# Tuning a minibinder against a DUF4388 protein

The starting design is a 63-residue minibinder that lays its first helix against the target, a DUF4388 domain-containing protein from Synechococcales, with a loop and two strands adding contacts alongside.

Target sequence: MQGTLNEIDLRSILRLIELGQRTGQLFVEVYPHQSCGRVLLDKVGYWFFFFVDGKLVYAADQDCGNLRRLQDYLRHHDIAIPLGEIELESLALNHIPEYACLWQLLSKNILTPAQAHRIVLGMVQEVLFDVLSLRQGNFVFALGSALEPPLTSFAITPY

Starting binder: PERESEIERRVRKLLELIRFFFGDDDDDGLSYFVKIRKNNGEVVVTLEVKKGNKREYYVFRFD

Folding the sequences together gives this model.
């Protein structure tokens, strides 16, 4: 399923996914629109959202390939975890390295489920704050889960 | 007529999304009803979603 945010706003799309209790992925992209007499913006904005039974369980932008956001959240929550213990080779093979890292920290009992939930909640809220104001852009929704189970048990109401 | 054509296009897309997100999901007792009303150049689409005894409403306005 695909369309534009000019046709249907993002908040309505998120609400329909929730009401329909769908499991899948939402991709949103925005091209620079300031082409009238100016150089276009440096890059396309890109965001993705993961849903389980209509619940938003993870969200990120195009910078999820590095671990800076995760490191900032760990520091903010006073979690002194040396990321040097992370299996970087498995992260490099994953298309969502940040999610894979969170999964490793959980599976090694370095993070508790409560800590992981607070971190993921903050990450999702941050992405939602950036994208809910969009009036233009393209969206694609694909059915099916690409996330592994432990983090998919977190339920977040989009607003 | 150009504005009306744009409204019709947006309403059609909304109905497509509703059918996509709800059309195959009878397994959990989920059902939906769509009502469309036209008032003085405004189109109002009301989506009612019912699961068991719970009912939820969402309203879409186009003008």

Along the binder's helix, L14, L17, F20 and F21 cover a hydrophobic patch that includes the target's M1, I8, L16, F139 and F141. The binder's R10 and K13 hydrogen-bond to backbone near the target's N-terminus, while its strands rest against the target helix bearing S12, R15 and L19.

All structures and outcomes here come from computation, and none has been measured. Each round mutates the best design so far and is compared with it.

## Round 1: E56->D

Shortening E56, on the binder's third strand, has a neutral predicted effect. Glutamate packs against the target's L19, whereas aspartate keeps the charge but makes no lasting contact. That bit of packing seems dispensable, and the starting design stays in place.

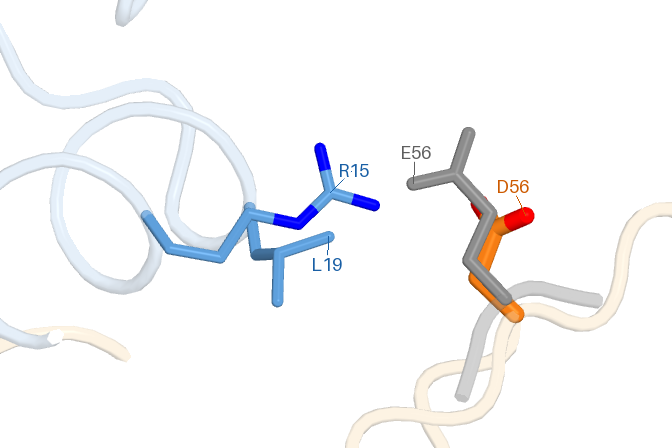
E56->D beside the target's R15 and L19, with the old side chain gray, the new one orange and target residues blue. Here and below, any dashes link polar atoms that lie close in one sampled model; the text goes by what most predictions agree on, which may be fewer bonds.

## Round 2: F22->Y

For F22->Y, in the binder's helix, the predicted effect is strongly negative. Phenylalanine lies against the target's L19 and G20. Tyrosine only adds a hydroxyl, yet the complex no longer settles into a reliable arrangement, so there are no new contacts to interpret. F22 stays.

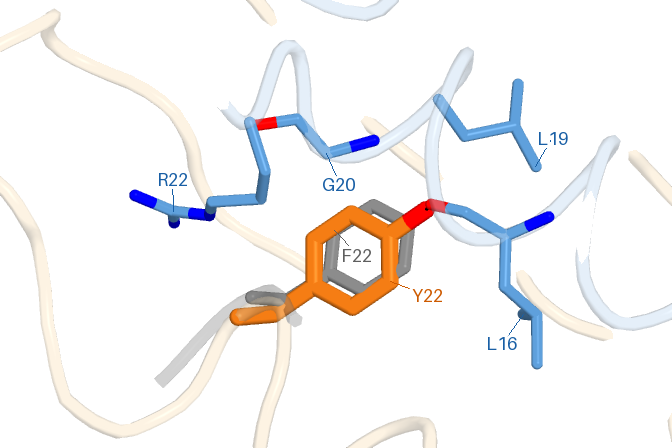
F22->Y with the target's L16, L19, G20 and R22.

## Round 3: Y58->D

Putting aspartate at position 58, on the third strand, has a positive predicted effect. The tyrosine packs against the target's R15 and L19. Aspartate gives up L19 but stays against R15 and forms a salt bridge with it. Pairing that charge is probably worth more than the ring's packing, and D58 is carried forward.

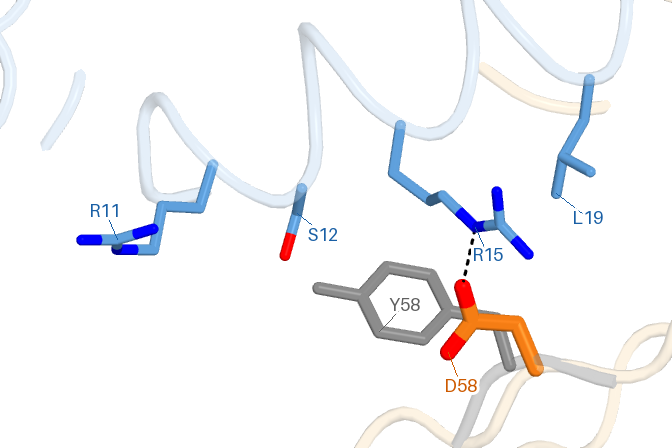
Y58->D with the target's R11, S12, R15 and L19.

## Round 4: K13->T

The predicted effect of K13->T, in the helix, is negative. Lysine reaches the backbone of the target's Q2 and lies along E7. Threonine hydrogen-bonds to E7 and touches I8, but loses Q2, and the binder's E16 slips off the target's M1. A long, positive side chain may suit this spot better, and K13 is retained.

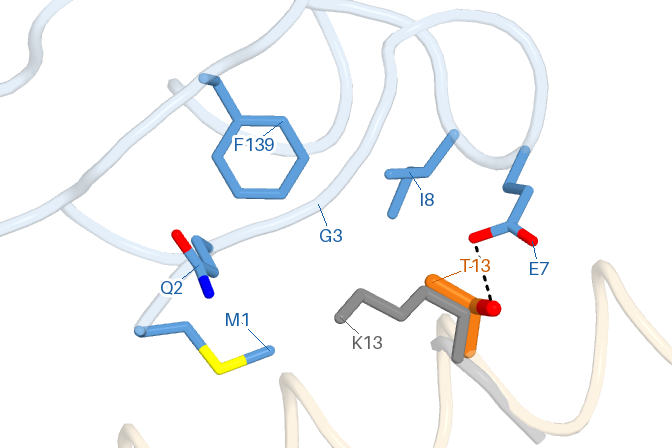
K13->T among the target's M1, Q2, E7 and I8.

## Round 5: K13->Q/D27->W

Together, K13->Q and the loop mutation D27->W have a strongly negative predicted effect. Glutamine packs on the target's E7 and I8, but the Q2 hydrogen bond and the binder's E16 contact with M1 disappear again. Neither residue at position 27 holds on to the target. The echo of round 4 points toward the lost lysine, though the tryptophan may contribute. Both mutations are dropped.

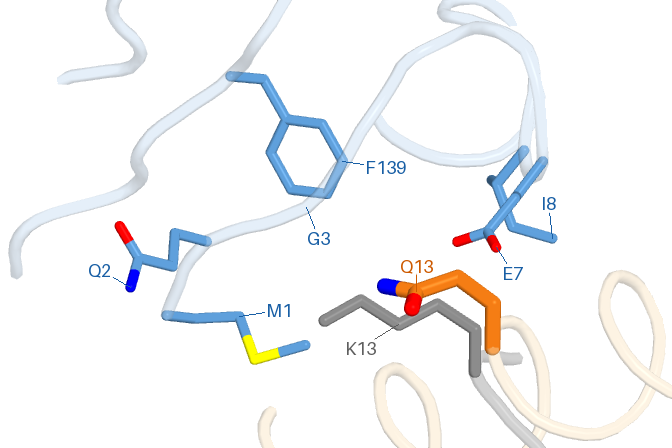
K13->Q near the target's M1, Q2, E7 and I8.

## Round 6: F22->Y

With D58 now present, F22->Y again has a strongly negative predicted effect. This time there is a structure to read: tyrosine packs on the target's L16, L19 and G20 and hydrogen-bonds to the backbone of L16 and G20. Elsewhere, the binder's L30 leaves G20, V49 leaves L19, and R10 loses its bond to the E7 backbone. Accommodating the hydroxyl may push the rest of the binder out of position, and the mutation is set aside.

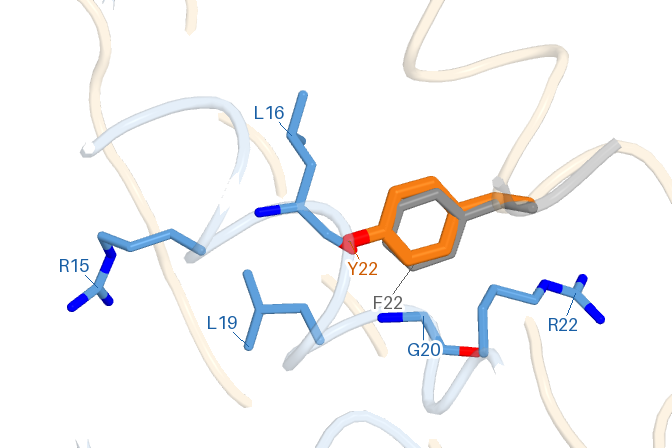
F22->Y against the target's R15, L16, L19 and G20.

## Round 7: L17->F

Enlarging L17, in the helix, has a strongly negative predicted effect. Leucine sits among the target's M1, I8, L16 and F139, at the heart of the hydrophobic patch. With phenylalanine, no dependable binding arrangement emerges. The ring may simply be too bulky for the pocket, so L17 remains.

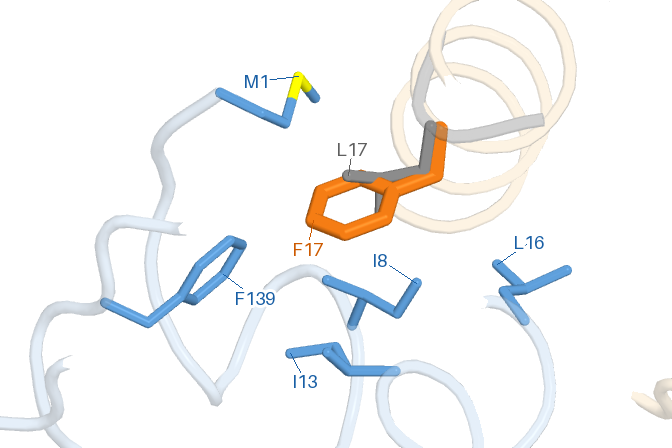
L17->F amid the target's M1, I8, I13, L16 and F139.

## Round 8: F22->L

For F22->L, the predicted effect is positive. Leucine keeps the packing on the target's L19 and lets go of G20, while the binder's F60 loses touch with L16. The contacts alone do not explain the gain. Taken with the tyrosine results, it suggests a tight spot that prefers a smaller nonpolar side chain. L22 joins D58 in the best design so far.

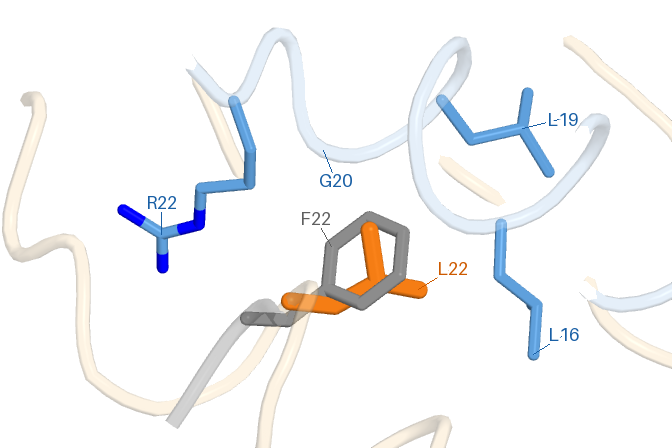
F22->L with the target's L16, L19, G20 and R22.

## Round 9: R10->Q/E56->Q

Glutamines at helix position 10 and strand position 56 have a neutral predicted effect. Q10 keeps arginine's packing on the target's E7 and its bond to the N6 backbone, but loses the bond to the E7 backbone. E56, which by now forms a salt bridge with the target's R15, gives way to a glutamine that hydrogen-bonds to R15 and still touches L19. The binder's R9 also loses its salt bridge to E7. Neutral polar groups appear adequate in this combination, but neither is adopted.

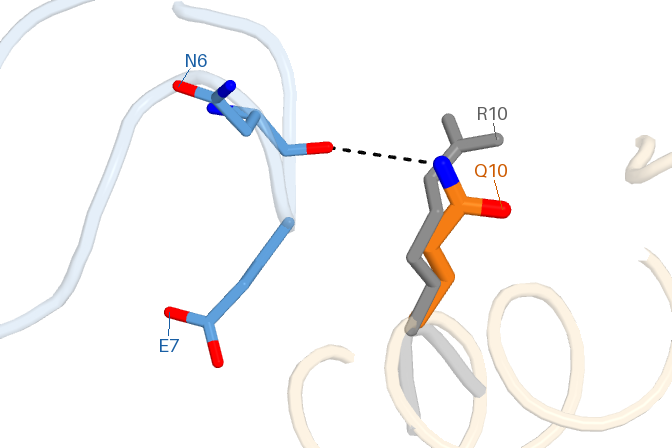
R10->Q next to the target's N6 and E7.

## Round 10: F20->V

Shrinking F20, in the helix, to valine has a negative predicted effect. The ring spans the target's M1, F141 and L143, and of these valine reaches only M1, while the binder's E16 loses M1. New links to the target's R22, a backbone hydrogen bond from V20 and a salt bridge from the binder's D26, apparently cannot replace the ring's coverage. The mutation is discarded.

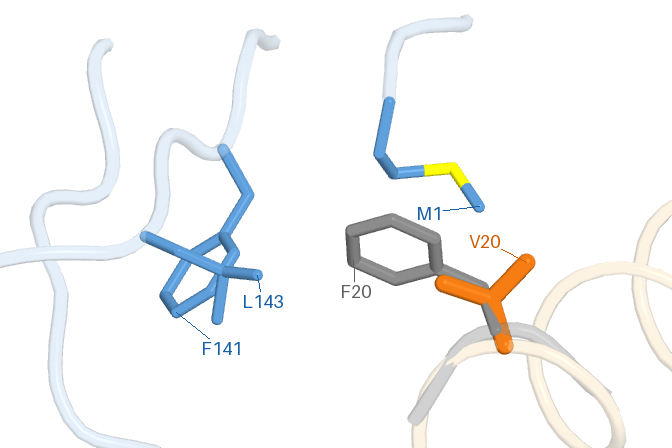
F20->V facing the target's M1, F141 and L143.

## Round 11: L47->I

On the second strand, L47->I leaves the prediction essentially unchanged. Leucine only grazes the target's L16 and L19, and isoleucine grazes L19, while the binder's F60 regains L16. So marginal a position seems to accept either shape, and L47 stays.

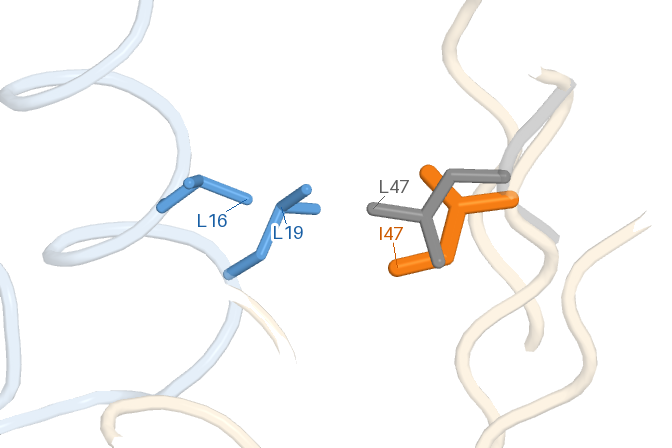
L47->I near the target's L16 and L19.

## Round 12: D58->Y

Returning position 58 to tyrosine has a negative predicted effect. The ring recovers the target's L19, but both D58's and E56's salt bridges to the target's R15 are lost. The binder's L17 and K51 also lose packing on L16 and Q21, respectively. This mirrors round 3 and supports the case for charge pairing, so D58 is kept.

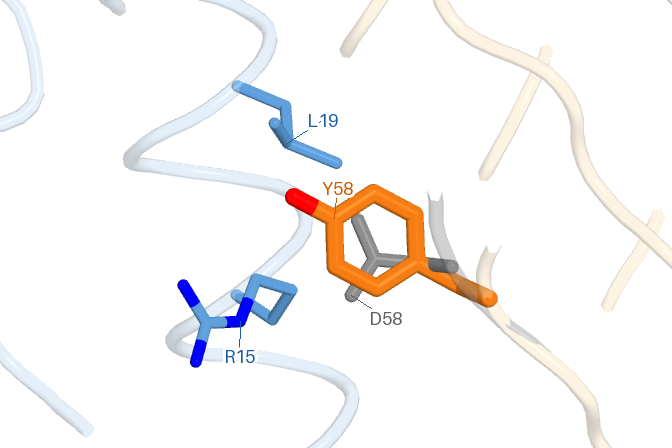
D58->Y beside the target's R15 and L19.

## Round 13: F60->E

The predicted effect of F60->E, on the third strand, is strongly negative. Phenylalanine rests on the target's S12. Glutamate hydrogen-bonds to S12 but brings its negative charge close to the target's D9, a likely source of repulsion. The binder also loses its R9 and D58 salt bridges and the packing of L17 on the target's L16. F60 stays.

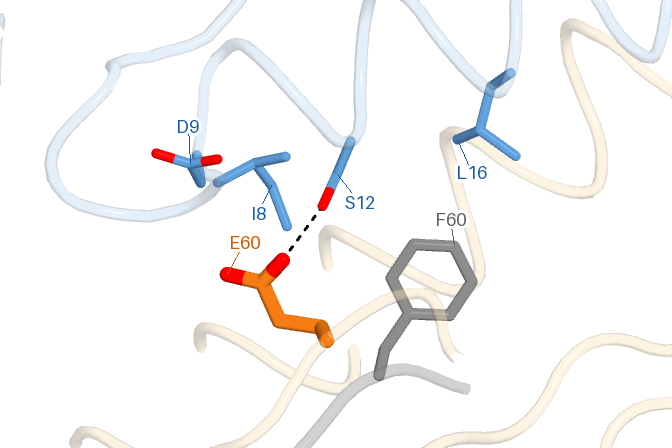
F60->E with the target's I8, D9, S12 and L16.

## Round 14: E16->H/L30->M

Combining E16->H in the helix with L30->M in the loop has a neutral predicted effect. Histidine only brushes the target's M1, where glutamate packs against it. Methionine settles on the target's G20, where leucine merely skims L19. These changes may offset each other or may both matter little, and neither is carried forward.

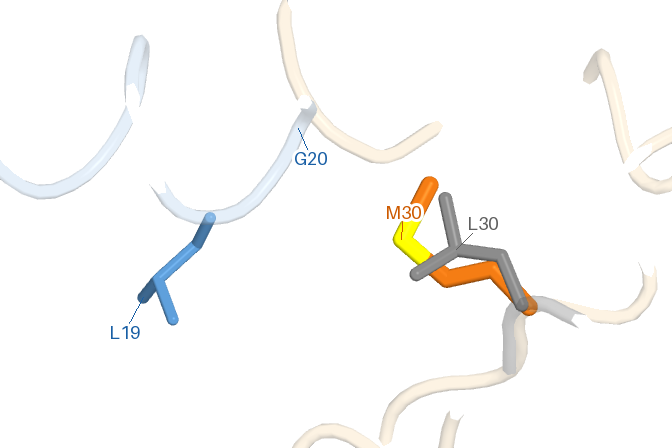
L30->M beside the target's L19 and G20.

## Round 15: F60->H

Histidine at position 60 makes little predicted difference. Like phenylalanine, it packs on the target's S12, and it adds a hydrogen bond there, although the binder's D58 disengages from the target's R15. A polar ring seems an acceptable substitute, which also suggests that losing the D58 salt bridge was not the whole problem in round 13. The best design so far keeps F60.

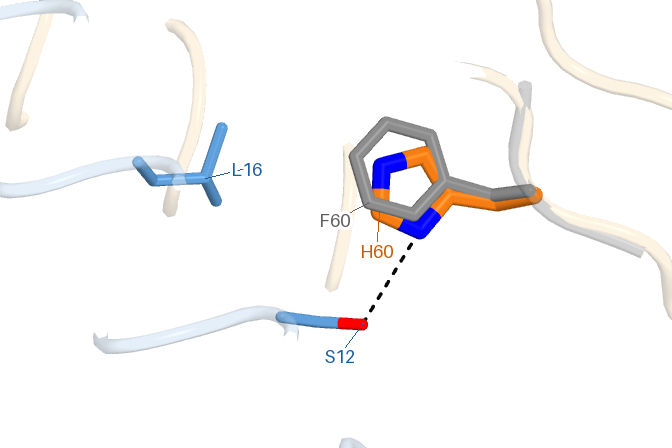
F60->H near the target's S12 and L16.

## Round 16: F60->Q

With glutamine at the same position, the predicted effect is negative. It trades packing on the target's S12 for hydrogen bonds to D9 and S12 and packing on D9. The binder's Y57 and V59 gain contacts, but K13 comes off the target's E7, L17 comes off L16, and E56 loses its salt bridge to R15. Across the variants at position 60, a flat ring seems to seat the binder better than a flexible polar chain, and F60 is retained.

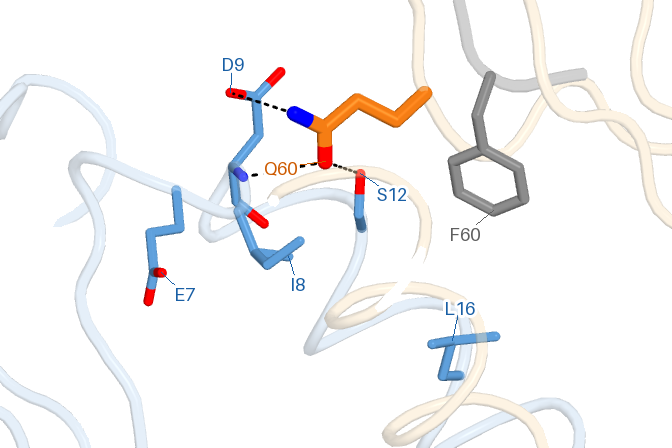
F60->Q among the target's E7, I8, D9, S12 and L16.

## Round 17: F20->Y/D25->R

Pairing F20->Y in the helix with D25->R in the loop has a positive predicted effect. Tyrosine keeps the target's M1 and F141 but releases L143. D25 has no lasting contact at this stage, whereas arginine hydrogen-bonds to the backbone of the target's G20 and packs against R22, despite their like charges. The binder's F21 loses a backbone hydrogen bond to R22. The new loop contacts could explain the gain, but neither mutation is tested alone. Both are carried forward.

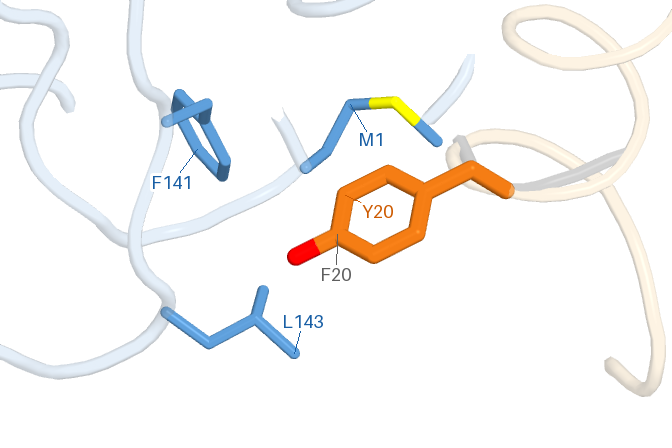
F20->Y facing the target's M1, F141 and L143.

## The final design

The best design overall carries F20->Y/F22->L/D25->R/Y58->D. Its predicted improvement over the start is large, and its interface is modelled with confidence.

Final binder: PERESEIERRVRKLLELIRYFLGDRDDDGLSYFVKIRKNNGEVVVTLEVKKGNKREYDVFRFD

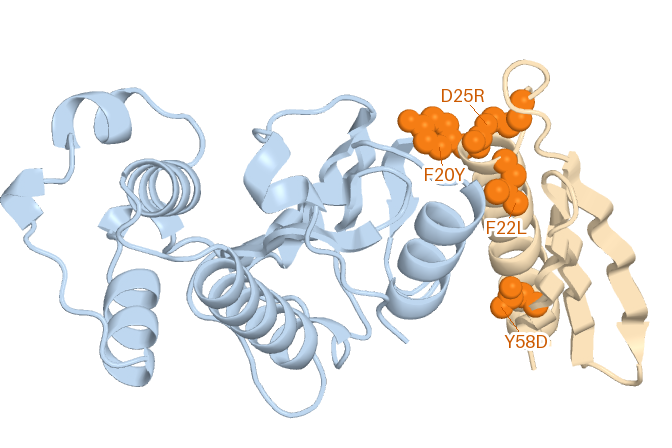
The final complex, with the target pale blue, the binder pale orange and side chains that differ from the start as orange spheres.

## What this target wants from a binder

The predictions favor a helix that fits the hydrophobic patch closely. That means leucine at binder position 17, among the target's M1, I8, L16 and F139, and an aromatic ring at 20 to reach M1 and F141. The binder's L14 and F21 complete this face, though neither was varied. At 22, against the target's L19, leucine is preferred to either ring tried.

Around that core, the predictions favor lysine at binder position 13 to reach the target's Q2 backbone, aspartate at 58 facing R15, and a ring at 60 over S12. Arginine at 25, by the target's G20 and R22, is supported only together with Y20. Binder positions 10, 16, 30, 47 and 56 tolerate the substitutions tried, some only tested in pairs.

The changes predicted to hurt most clearly are extra bulk at 17, tyrosine at 22, a small side chain at 20, loss of the lysine at 13, and a flexible polar chain at 60, especially an acid next to the target's D9.